Designing a minibinder against the putative N-acetyltransferase YafP

The site on the putative N-acetyltransferase YafP from Labrenzia sp. THAF82 mixes aromatic and aliphatic side chains with charged ones, across helices, strands and loops. A binder must cover greasy surface while compensating any polar group that it strips of water.

Target sequence: MTKVDDLEPMTAYWRERFGKDCVWVAEIDAHIVGFCVREEDNIGALYVARDARRLGVGKKLRDLAKENREWITVWAYELNTRARKFYRREGLVEVSRETEHYEDGVSLVDIEHRWIRPSSR

Starting minibinder, 93 residues: DLERERRAAEAIIFLTAEELGMEVRSPEDARELVREVRRRPGSPSFFDEDGEPVPPDLDPNRPPSSRNFRALLPALAGAVAFLLYYFGPDYFR

In silico complex, binder last:
């Protein structure tokens, strides 16, 4: 069967996600410079174009993804020491671990880091 | 709004391709992008205080994190499917 048959379910998935406002796009002068995708409470992707970095675009996209949420989550492998250091510096806390198994026999420990909206009192 | 959906799909596809050093000029290129993300999901998915991507520690002998790309991969595949379905394969030319 052709790839067209595979497209219909993914198109429906896309339309559903877009309707739930889980995708954000950043533009400067009508030029697309970034995007963020959140699935439920998990930020799965947040990208900023190389020529638009260090302009606060990523922070703005992240802050939009946090609106009306009590928490969001992001994962980093145990071995990804730079990402884990950054997440801890940003106030995210480890809340769980899961072992990922790959077809080549590699297993990796993936660590869930969670930002929790600070108590207001 | 179909135009807002198109722009979001464009952002996901072409910025991801840029990050991976790939060009997308055909439906086959778009499919290859999806396969590359499935195989090597090491692109950054969070940003520092300056808005810069937090890169993974890159070691050629260590695979990158896959959990952040669990949302990315379906979104990327969905964006490709959406453009092909609603705008046809000529969209990528």
């Amino acid at each position: 069967m052709t790839k067209v048959d595979d497209l219909e379910p993914m198109t429906a998935y896309w339309r559903e996600r877009f309707g739930k406002d889980c995708v954000w796009v950043a533009e400067i002068d009508a030029h697309i410079v970034g995007f963020c995708v959140r699935e439920e409470d998990n930020i799965g992707a947040l990208y900023v174009a190389r020529d638009a970095r260090r302009l606060g675009v990523g922070k703005k996209l992240r802050d939009l993804a946090k609106e009306n949420r009590e928490w969001i989550t992001v994962w980093a492998y145990e071995l990804n020491t730079r990402a884990r250091k950054f997440y801890r510096r940003e106030g995210l806390v480890e809340v769980s671990r899961e072992t990922e198994h790959y077809e080549d026999g590699v297993s990796l420990v993936d660590i869930e880091h969670r930002w929790i909206r600070p108590s207001s009192r | 709004d179909l135009e807002r959906e198109r722009r979001a799909a464009e952002a996901i596809i072409f910025l991801t391709a840029e990050e991976l050093g790939m060009e997308v000029r055909s439906p086959e290129d778009a499919r290859e992008l999806v396969r590359e993300v499935r195989r090597r999901p090491g692109s950054p998915s969070f940003f520092d205080e300056d808005g810069e991507p937090v890169p993974p520690d890159l070691d050629p002998n260590r695979p990158p994190s896959s959990r952040n790309f669990r949302a990315l991969l379906p979104a990327l595949a969905g964006a490709v499917a959406f453009l092909l379905y609603y705008f046809g394969p000529d969209y990528f030319r």

All structures and binding outcomes here were predicted by computation, and none was measured. Each round made substitutions in the binder and was compared with the baseline, the best design up to that point.

Round 1. F47L/D57M/A79W changed three contacts. Binder Phe47 had lain against target Leu46, Tyr47, Val48 and Gly58, Asp57 had hydrogen-bonded to target Asn80, Thr81 and Arg82, and Ala79 had touched target Trp14. Predicted affinity was lost. The pose shifted, Leu47 met target Leu46 and Phe86, Met57 had no stable partner, and Trp79 reached target Phe18. The bulky tryptophan may have displaced the binder, though its effect was not isolated.

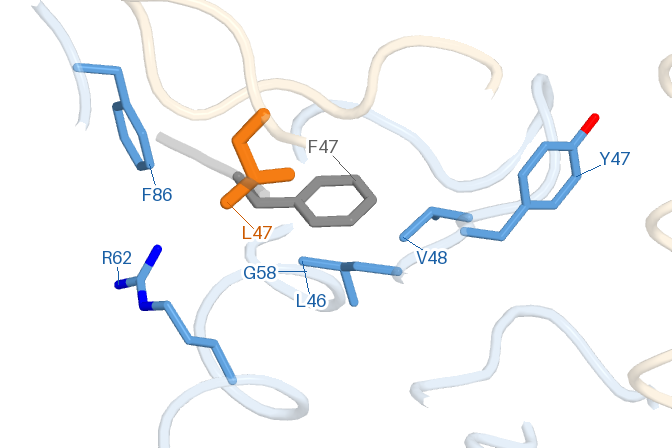
F47L near target Leu46, Tyr47 and Phe86, with the old side chain gray, the new one orange and target residues blue. Throughout, dashed lines are the polar contacts of just the one model drawn; a bond that most other predictions lack is treated as absent in the text.

Round 2. F47Y added a hydroxyl to the same binder ring, beside target Leu46, Tyr47 and Val48. The change seemed to do nothing for predicted binding. The tyrosine kept those three neighbors, left target Gly58 and hydrogen-bonded to target Arg53. That bond perhaps only repaid the cost of shedding water.

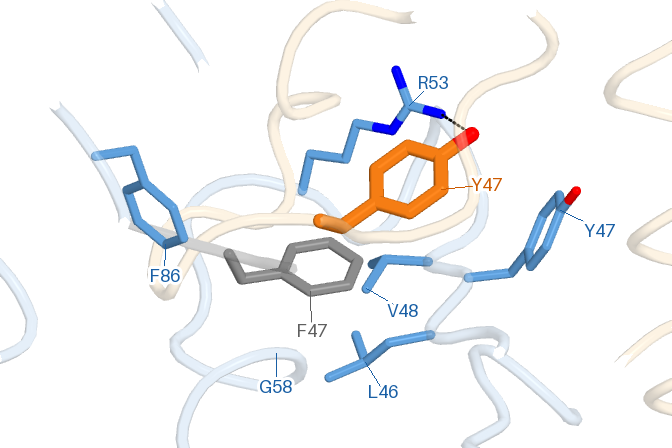
F47Y beside target Leu46, Tyr47, Val48 and Arg53.

Round 3. F46I/S65D/Y86T altered binder Phe46, nestled among target Ile43, Val74, Phe86 and Tyr87; Ser65, against target Tyr77; and Tyr86, against target Thr11 and Arg15. The variant was predicted to bind as well as the baseline, which was retained. Ile46 kept only target Tyr87, Asp65 grazed target Asn80, and Thr86 disengaged. New salt bridges elsewhere may have offset these losses.

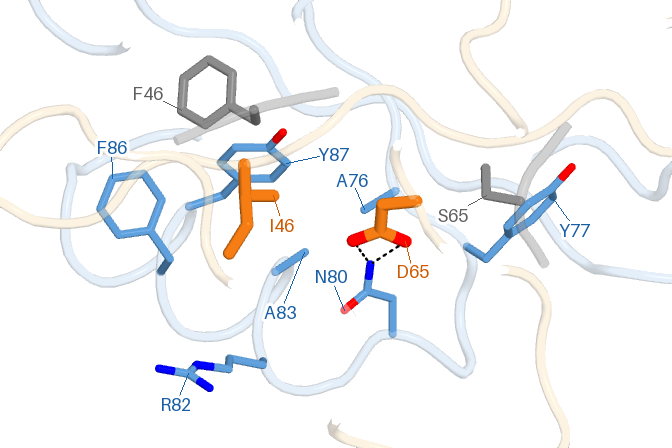
F46I and S65D with target Tyr77, Asn80, Phe86 and Tyr87.

Round 4. A9E/P56E/S65D placed acids where the binder's Ala9 had touched target Trp14, Pro56 had brushed target Asn80, and Ser65 had met target Tyr77. Much predicted affinity was lost, and no reliable bound arrangement emerged. Since S65D had been tolerated in round 3, suspicion fell on the glutamates, particularly the charge introduced beside target Trp14.

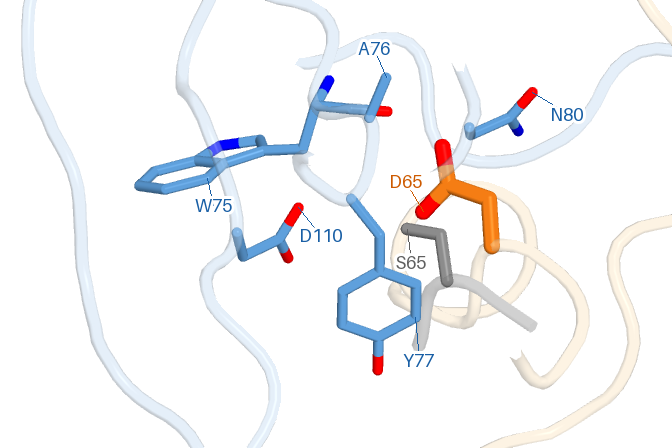
S65D near target Trp75, Tyr77 and Asp110.

Round 5. I12R/D48N/A79L replaced binder Ile12, surrounded by target Trp14, Val23, Phe35 and Val37; Asp48, against target Phe86; and Ala79, against target Trp14. The changes seemed to hurt predicted binding severely, and the binder could not be placed with confidence. Forcing arginine into a nonpolar pocket was a plausible cause, although the other substitutions could have contributed.

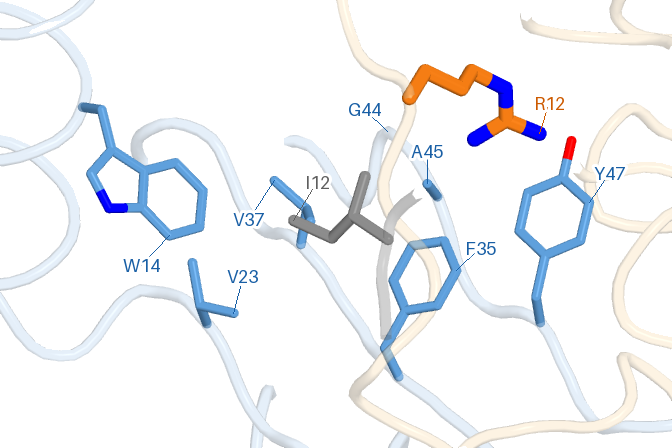
I12R, laid onto the earlier pose, among target Trp14, Val23, Phe35 and Val37.

Round 6. In P55E/A81L/F82I, the binder gave up Pro55, beside target Arg82; Ala81, beside target Leu7, Met10 and Thr11; and Phe82, beside target Trp14 and Arg15. The variant was an equivalent binder in the prediction and was not adopted. Glu55 and Leu81 made no lasting contact, while Ile82 moved to target Phe18. The contacts did not explain why these losses were tolerated.

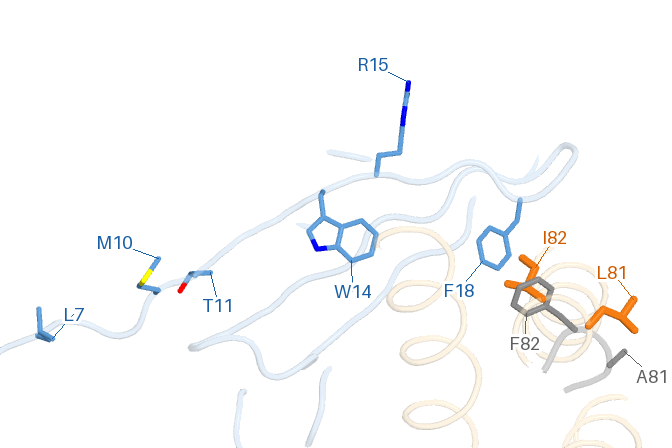
F82I and A81L with target Leu7, Met10, Trp14 and Phe18.

Round 7. A11S/P55Y/F69R involved binder Ala11, which sat against target Val25, Ile32 and Phe35; Pro55, against target Arg82; and Phe69, which had no regular partner. Computed affinity fell as a result. Ser11 lost target Phe35, Tyr55 only skimmed target Asn80, and Arg69 remained unengaged. A hydroxyl may have been a poor match for the alanine's greasy surroundings.

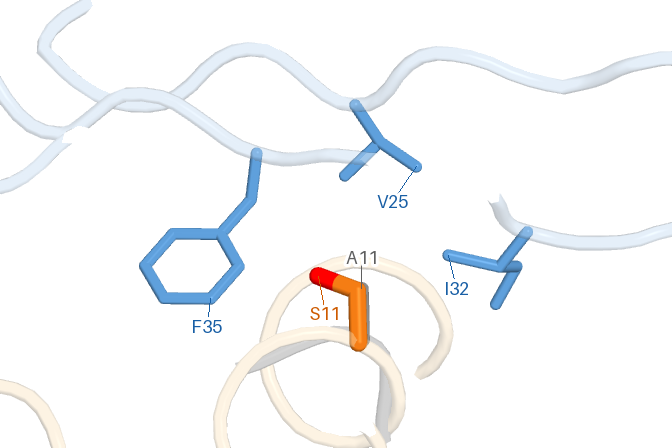
A11S facing target Val25, Ile32 and Phe35.

Round 8. P44F replaced a binder loop proline that had only grazed target Leu46 and Tyr47. The change seemed to help predicted binding, and the variant became the baseline. Phe44 itself merely brushed target Tyr47, but binder Phe46 traded target Val74 and Tyr87 for Ala45. The benefit may therefore have come from the loop resettling once proline's backbone constraint was removed.

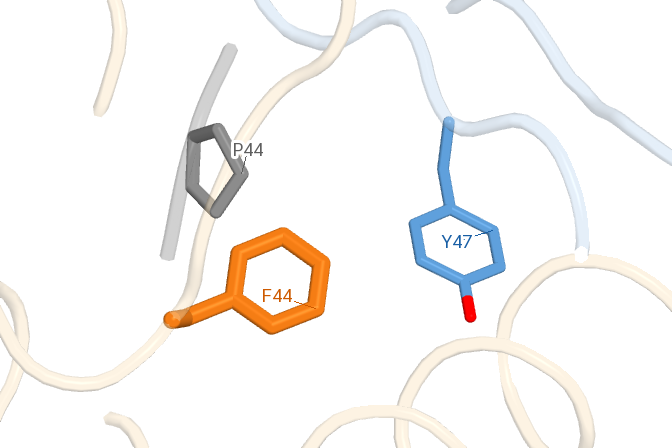
P44F beside target Tyr47, with the old binder laid onto the new pose.

Round 9. F82H exchanged the binder ring that lay across target Thr11, Trp14 and Arg15. Set against the baseline, the variant was predicted to be a weaker binder. His82 retained only target Trp14, and binder Glu5 lost its salt bridge to target Arg15. That bridge had also vanished without a net penalty in round 6, so histidine's polarity was the likelier problem.

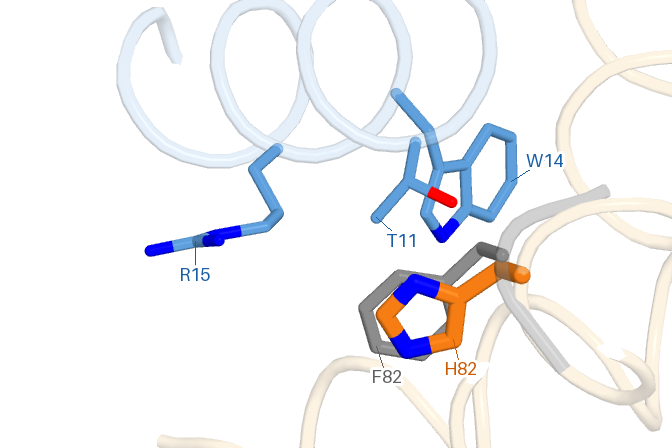
F82H with target Thr11, Trp14 and Arg15.

Round 10. R67E/L72V/F82I changed the binder's third helix. Arg67 had leaned on target Trp75 and paired with target Glu98, Leu72 had touched target Phe35 and Ala45, and Phe82 had covered target Thr11, Trp14 and Arg15. Predicted affinity dropped sharply. In a shifted pose, Glu67 hydrogen-bonded to target Asn80, Val72 lost contact, and Ile82 met target Trp14, Arg15 and Phe18. Charge reversal near target Glu98 and valine's shorter reach were both plausible causes.

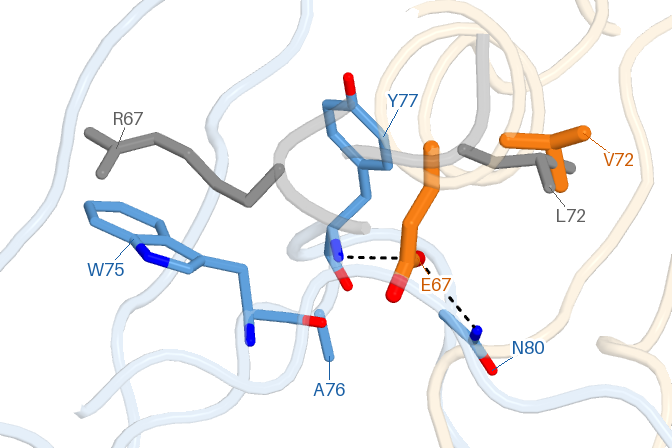
R67E and L72V with target Trp75, Tyr77 and Asn80, the old binder laid onto the new pose.

Round 11. R4I/R62F/A71G replaced binder Arg4, against target Phe18; Arg62, touching target Tyr102 and paired with target Asp104; and Ala71, against target Glu39. The combination seemed to hurt modeled binding. Phe62 found target Tyr77, Leu79, Asn80 and Leu108, but Ile4 disengaged and Gly71 made only glancing contacts. The new packing apparently could not repay the lost salt bridge and helix contacts.

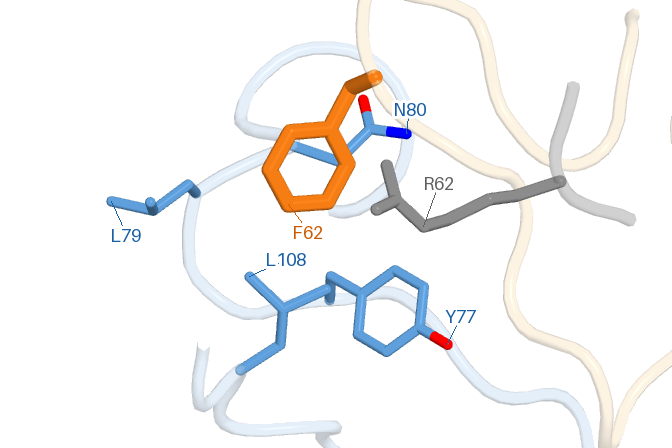
R62F near target Tyr77, Leu79, Asn80 and Leu108, the old binder laid onto the new pose.

Round 12. L72F/P74Y/Y85V altered binder Leu72, on target Phe35 and Ala45; Pro74, scarcely reaching target Tyr13 and Arg17; and Tyr85, along target Val4, Leu7, Glu8 and Thr11. The variant was predicted to bind more strongly, and all three substitutions joined the baseline. Phe72 kept the same partners, and Val85 kept target Thr11. Tyr74 spread over target Met1, Val4, Met10 and Tyr13 and hydrogen-bonded to the backbone of target Thr2. This added coverage probably contributed, though no substitution was tested alone.

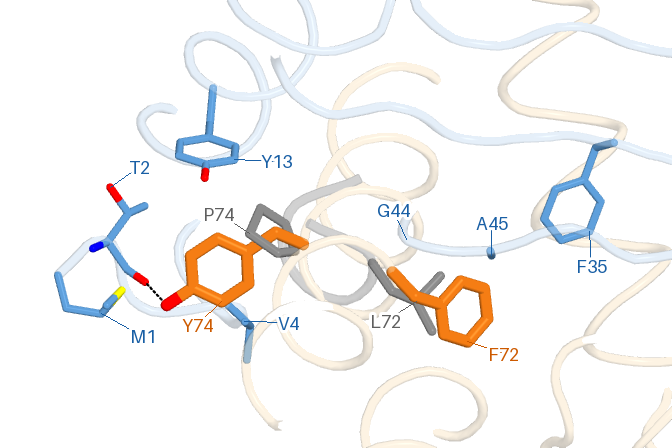
P74Y and L72F with target Met1, Thr2, Val4, Tyr13, Phe35 and Ala45.

Round 13. E5L/F46E/N68Q replaced binder Glu5, bonded to target Trp14 and Arg15; Phe46, now against target Gly44 and Ala45; and Asn68, hydrogen-bonded to the backbone of target Trp75. Predicted affinity was lost. Leu5 met target Phe18, Glu46 met target Tyr87, and Gln68 bonded instead to the backbone of target Ile43. Disrupted polar pairings and a charge in a largely nonpolar patch may each have been costly.

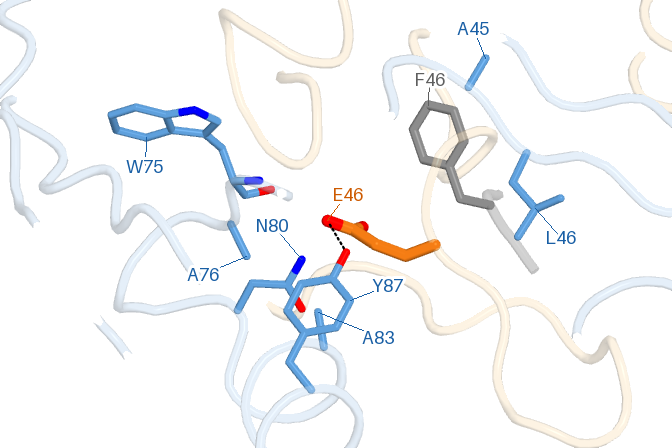
F46E among target Ala45, Leu46, Ala83 and Tyr87.

Round 14. R67M removed a binder charge that had paired with target Glu98 and Glu100 while the side chain rested on target Trp75. The change seemed to leave predicted binding unaltered, and the baseline stood. Met67 kept the tryptophan contact without either salt bridge, suggesting that those bridges offered little net advantage over nonpolar packing.

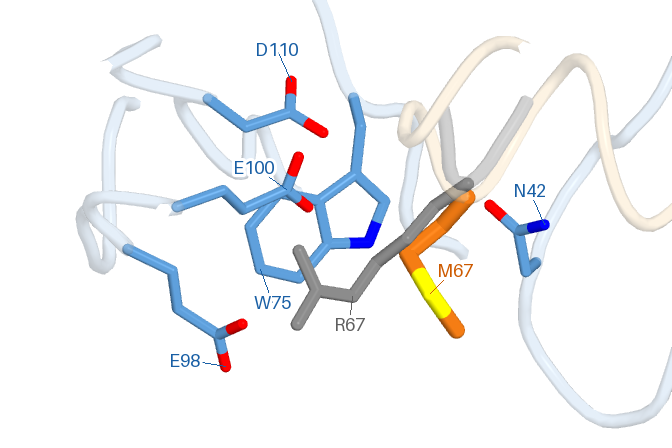
R67M beside target Trp75, Glu98 and Glu100.

Round 15. E5Q/A9E/E52Q redistributed binder charge. Glu5 had bonded to target Trp14 and Arg15, Ala9 had touched target Trp14, and Glu52 had paired with target Arg54. The variant was a weaker predicted binder than the baseline. Both glutamines lost their salt bridges, while Glu9 formed one with target Arg17 in place of the tryptophan contact. As in round 4, disturbing the surroundings of target Trp14 was a possible cause.

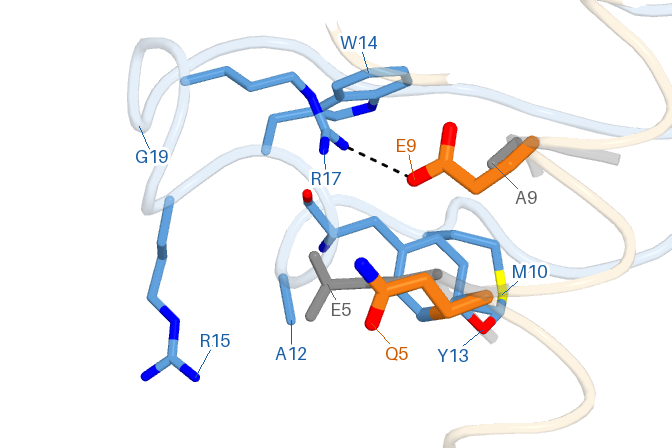
E5Q and A9E near target Trp14, Arg15 and Arg17.

Round 16. E10D/I12K/F82R changed binder Glu10, which skimmed target Ile32; Ile12, among target Trp14, Val23, Phe35 and Val37; and Phe82, on target Trp14 and Arg15. The loss of predicted affinity was large, leaving no trustworthy pose. Positive charges at two hydrophobic contacts were the probable reason, consistent with rounds 5 and 9.

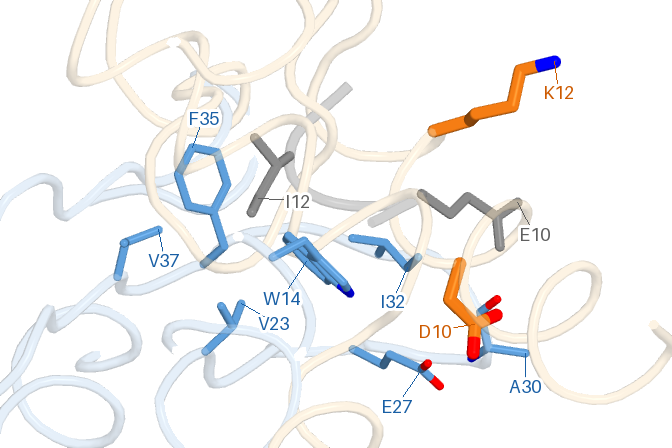
I12K and E10D, laid onto the earlier pose, with target Trp14, Val23, Ile32 and Phe35.

Round 17. D57P/S65T/N68I replaced binder Asp57, now against target Tyr77, along with Ser65 and Asn68, which had hydrogen-bonded to target Asp110 and the target Trp75 backbone, respectively. The changes seemed to hurt predicted binding greatly. Pro57 had no stable partner, Thr65 bonded to target Glu100 and Tyr102, and Ile68 touched target Trp75 without the hydrogen bond. Backbone bonds to target Arg54 and Tyr77 also disappeared, suggesting that a wider polar network had been disrupted.

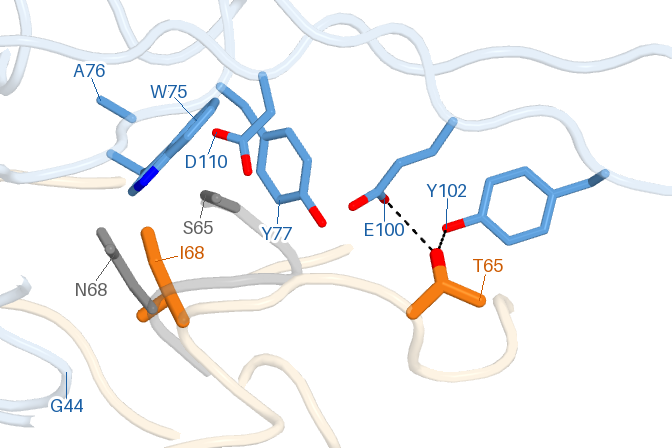
N68I and S65T with target Trp75, Glu100, Tyr102 and Asp110.

Round 18. D57N/P64A/A71V altered binder Asp57, resting on target Tyr77; Pro64, backbone-bonded to that same residue; and Ala71, loosely facing target Phe18, Val37, Glu39, Asn42 and Gly44. The variant was predicted to be a stronger binder and became the baseline. Asn57 and Ala64 made little contact, but Val71 fitted against target Phe18, Glu39, Asn42 and Gly44, and binder Asn68 gained a hydrogen bond to target Asn42. Valine may have filled spare room, although its effect was not isolated.

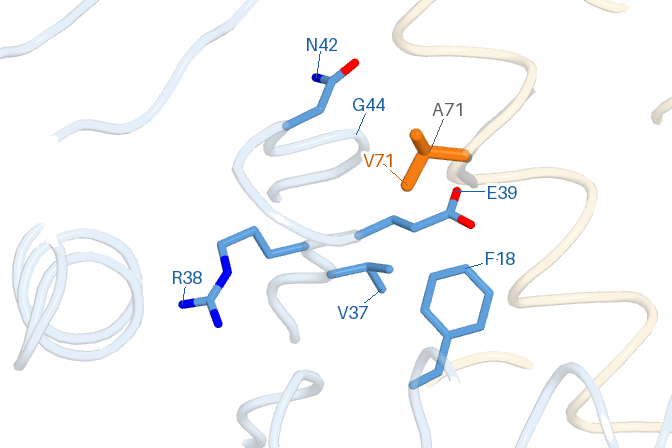
A71V among target Phe18, Glu39, Asn42 and Gly44.

The best design overall carried P44F/D57N/P64A/A71V/L72F/P74Y/Y85V, from rounds 8, 12 and 18. It was predicted to bind far better than the starting design, with a confidently modeled interface.

Final sequence: DLERERRAAEAIIFLTAEELGMEVRSPEDARELVREVRRRPGSFSFFDEDGEPVPPNLDPNRPASSRNFRVFLYALAGAVAFLLVYFGPDYFR

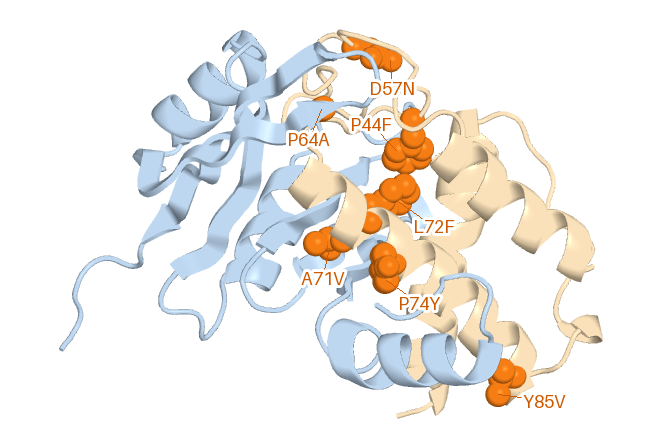
The whole final complex, with the target pale blue, the binder pale orange and side chains that differ from the start as orange spheres.

The predictions favored a binder with a nonpolar face on its first helix: Ile12 among target Trp14, Val23, Phe35 and Val37, flanked by small Ala9 and Ala11. On the binder's third helix, they favored valine at 71, phenylalanine at 72 against target Phe35, tyrosine at 74 toward the target's amino terminus, and a hydrophobic residue at 82. In the binder's long loop, phenylalanine was preferred to proline at 44, and either phenylalanine or tyrosine served at 47. The evidence at 44, 47 and 82 included single substitutions, while the rest was inferred from combinations.

Among polar contacts, the predictions favored keeping binder Glu5 beside target Trp14 and Arg15, Arg62 beside target Asp104, and Asn68 on the backbone of target Trp75, again judging from combined changes. Binder position 67 accepted arginine or methionine against target Trp75. The changes to avoid, as far as the predictions showed, were charge at binder positions 9 and 12, polar side chains at 11 and 82, acids at 46 and 67, and smaller side chains at 71 and 72.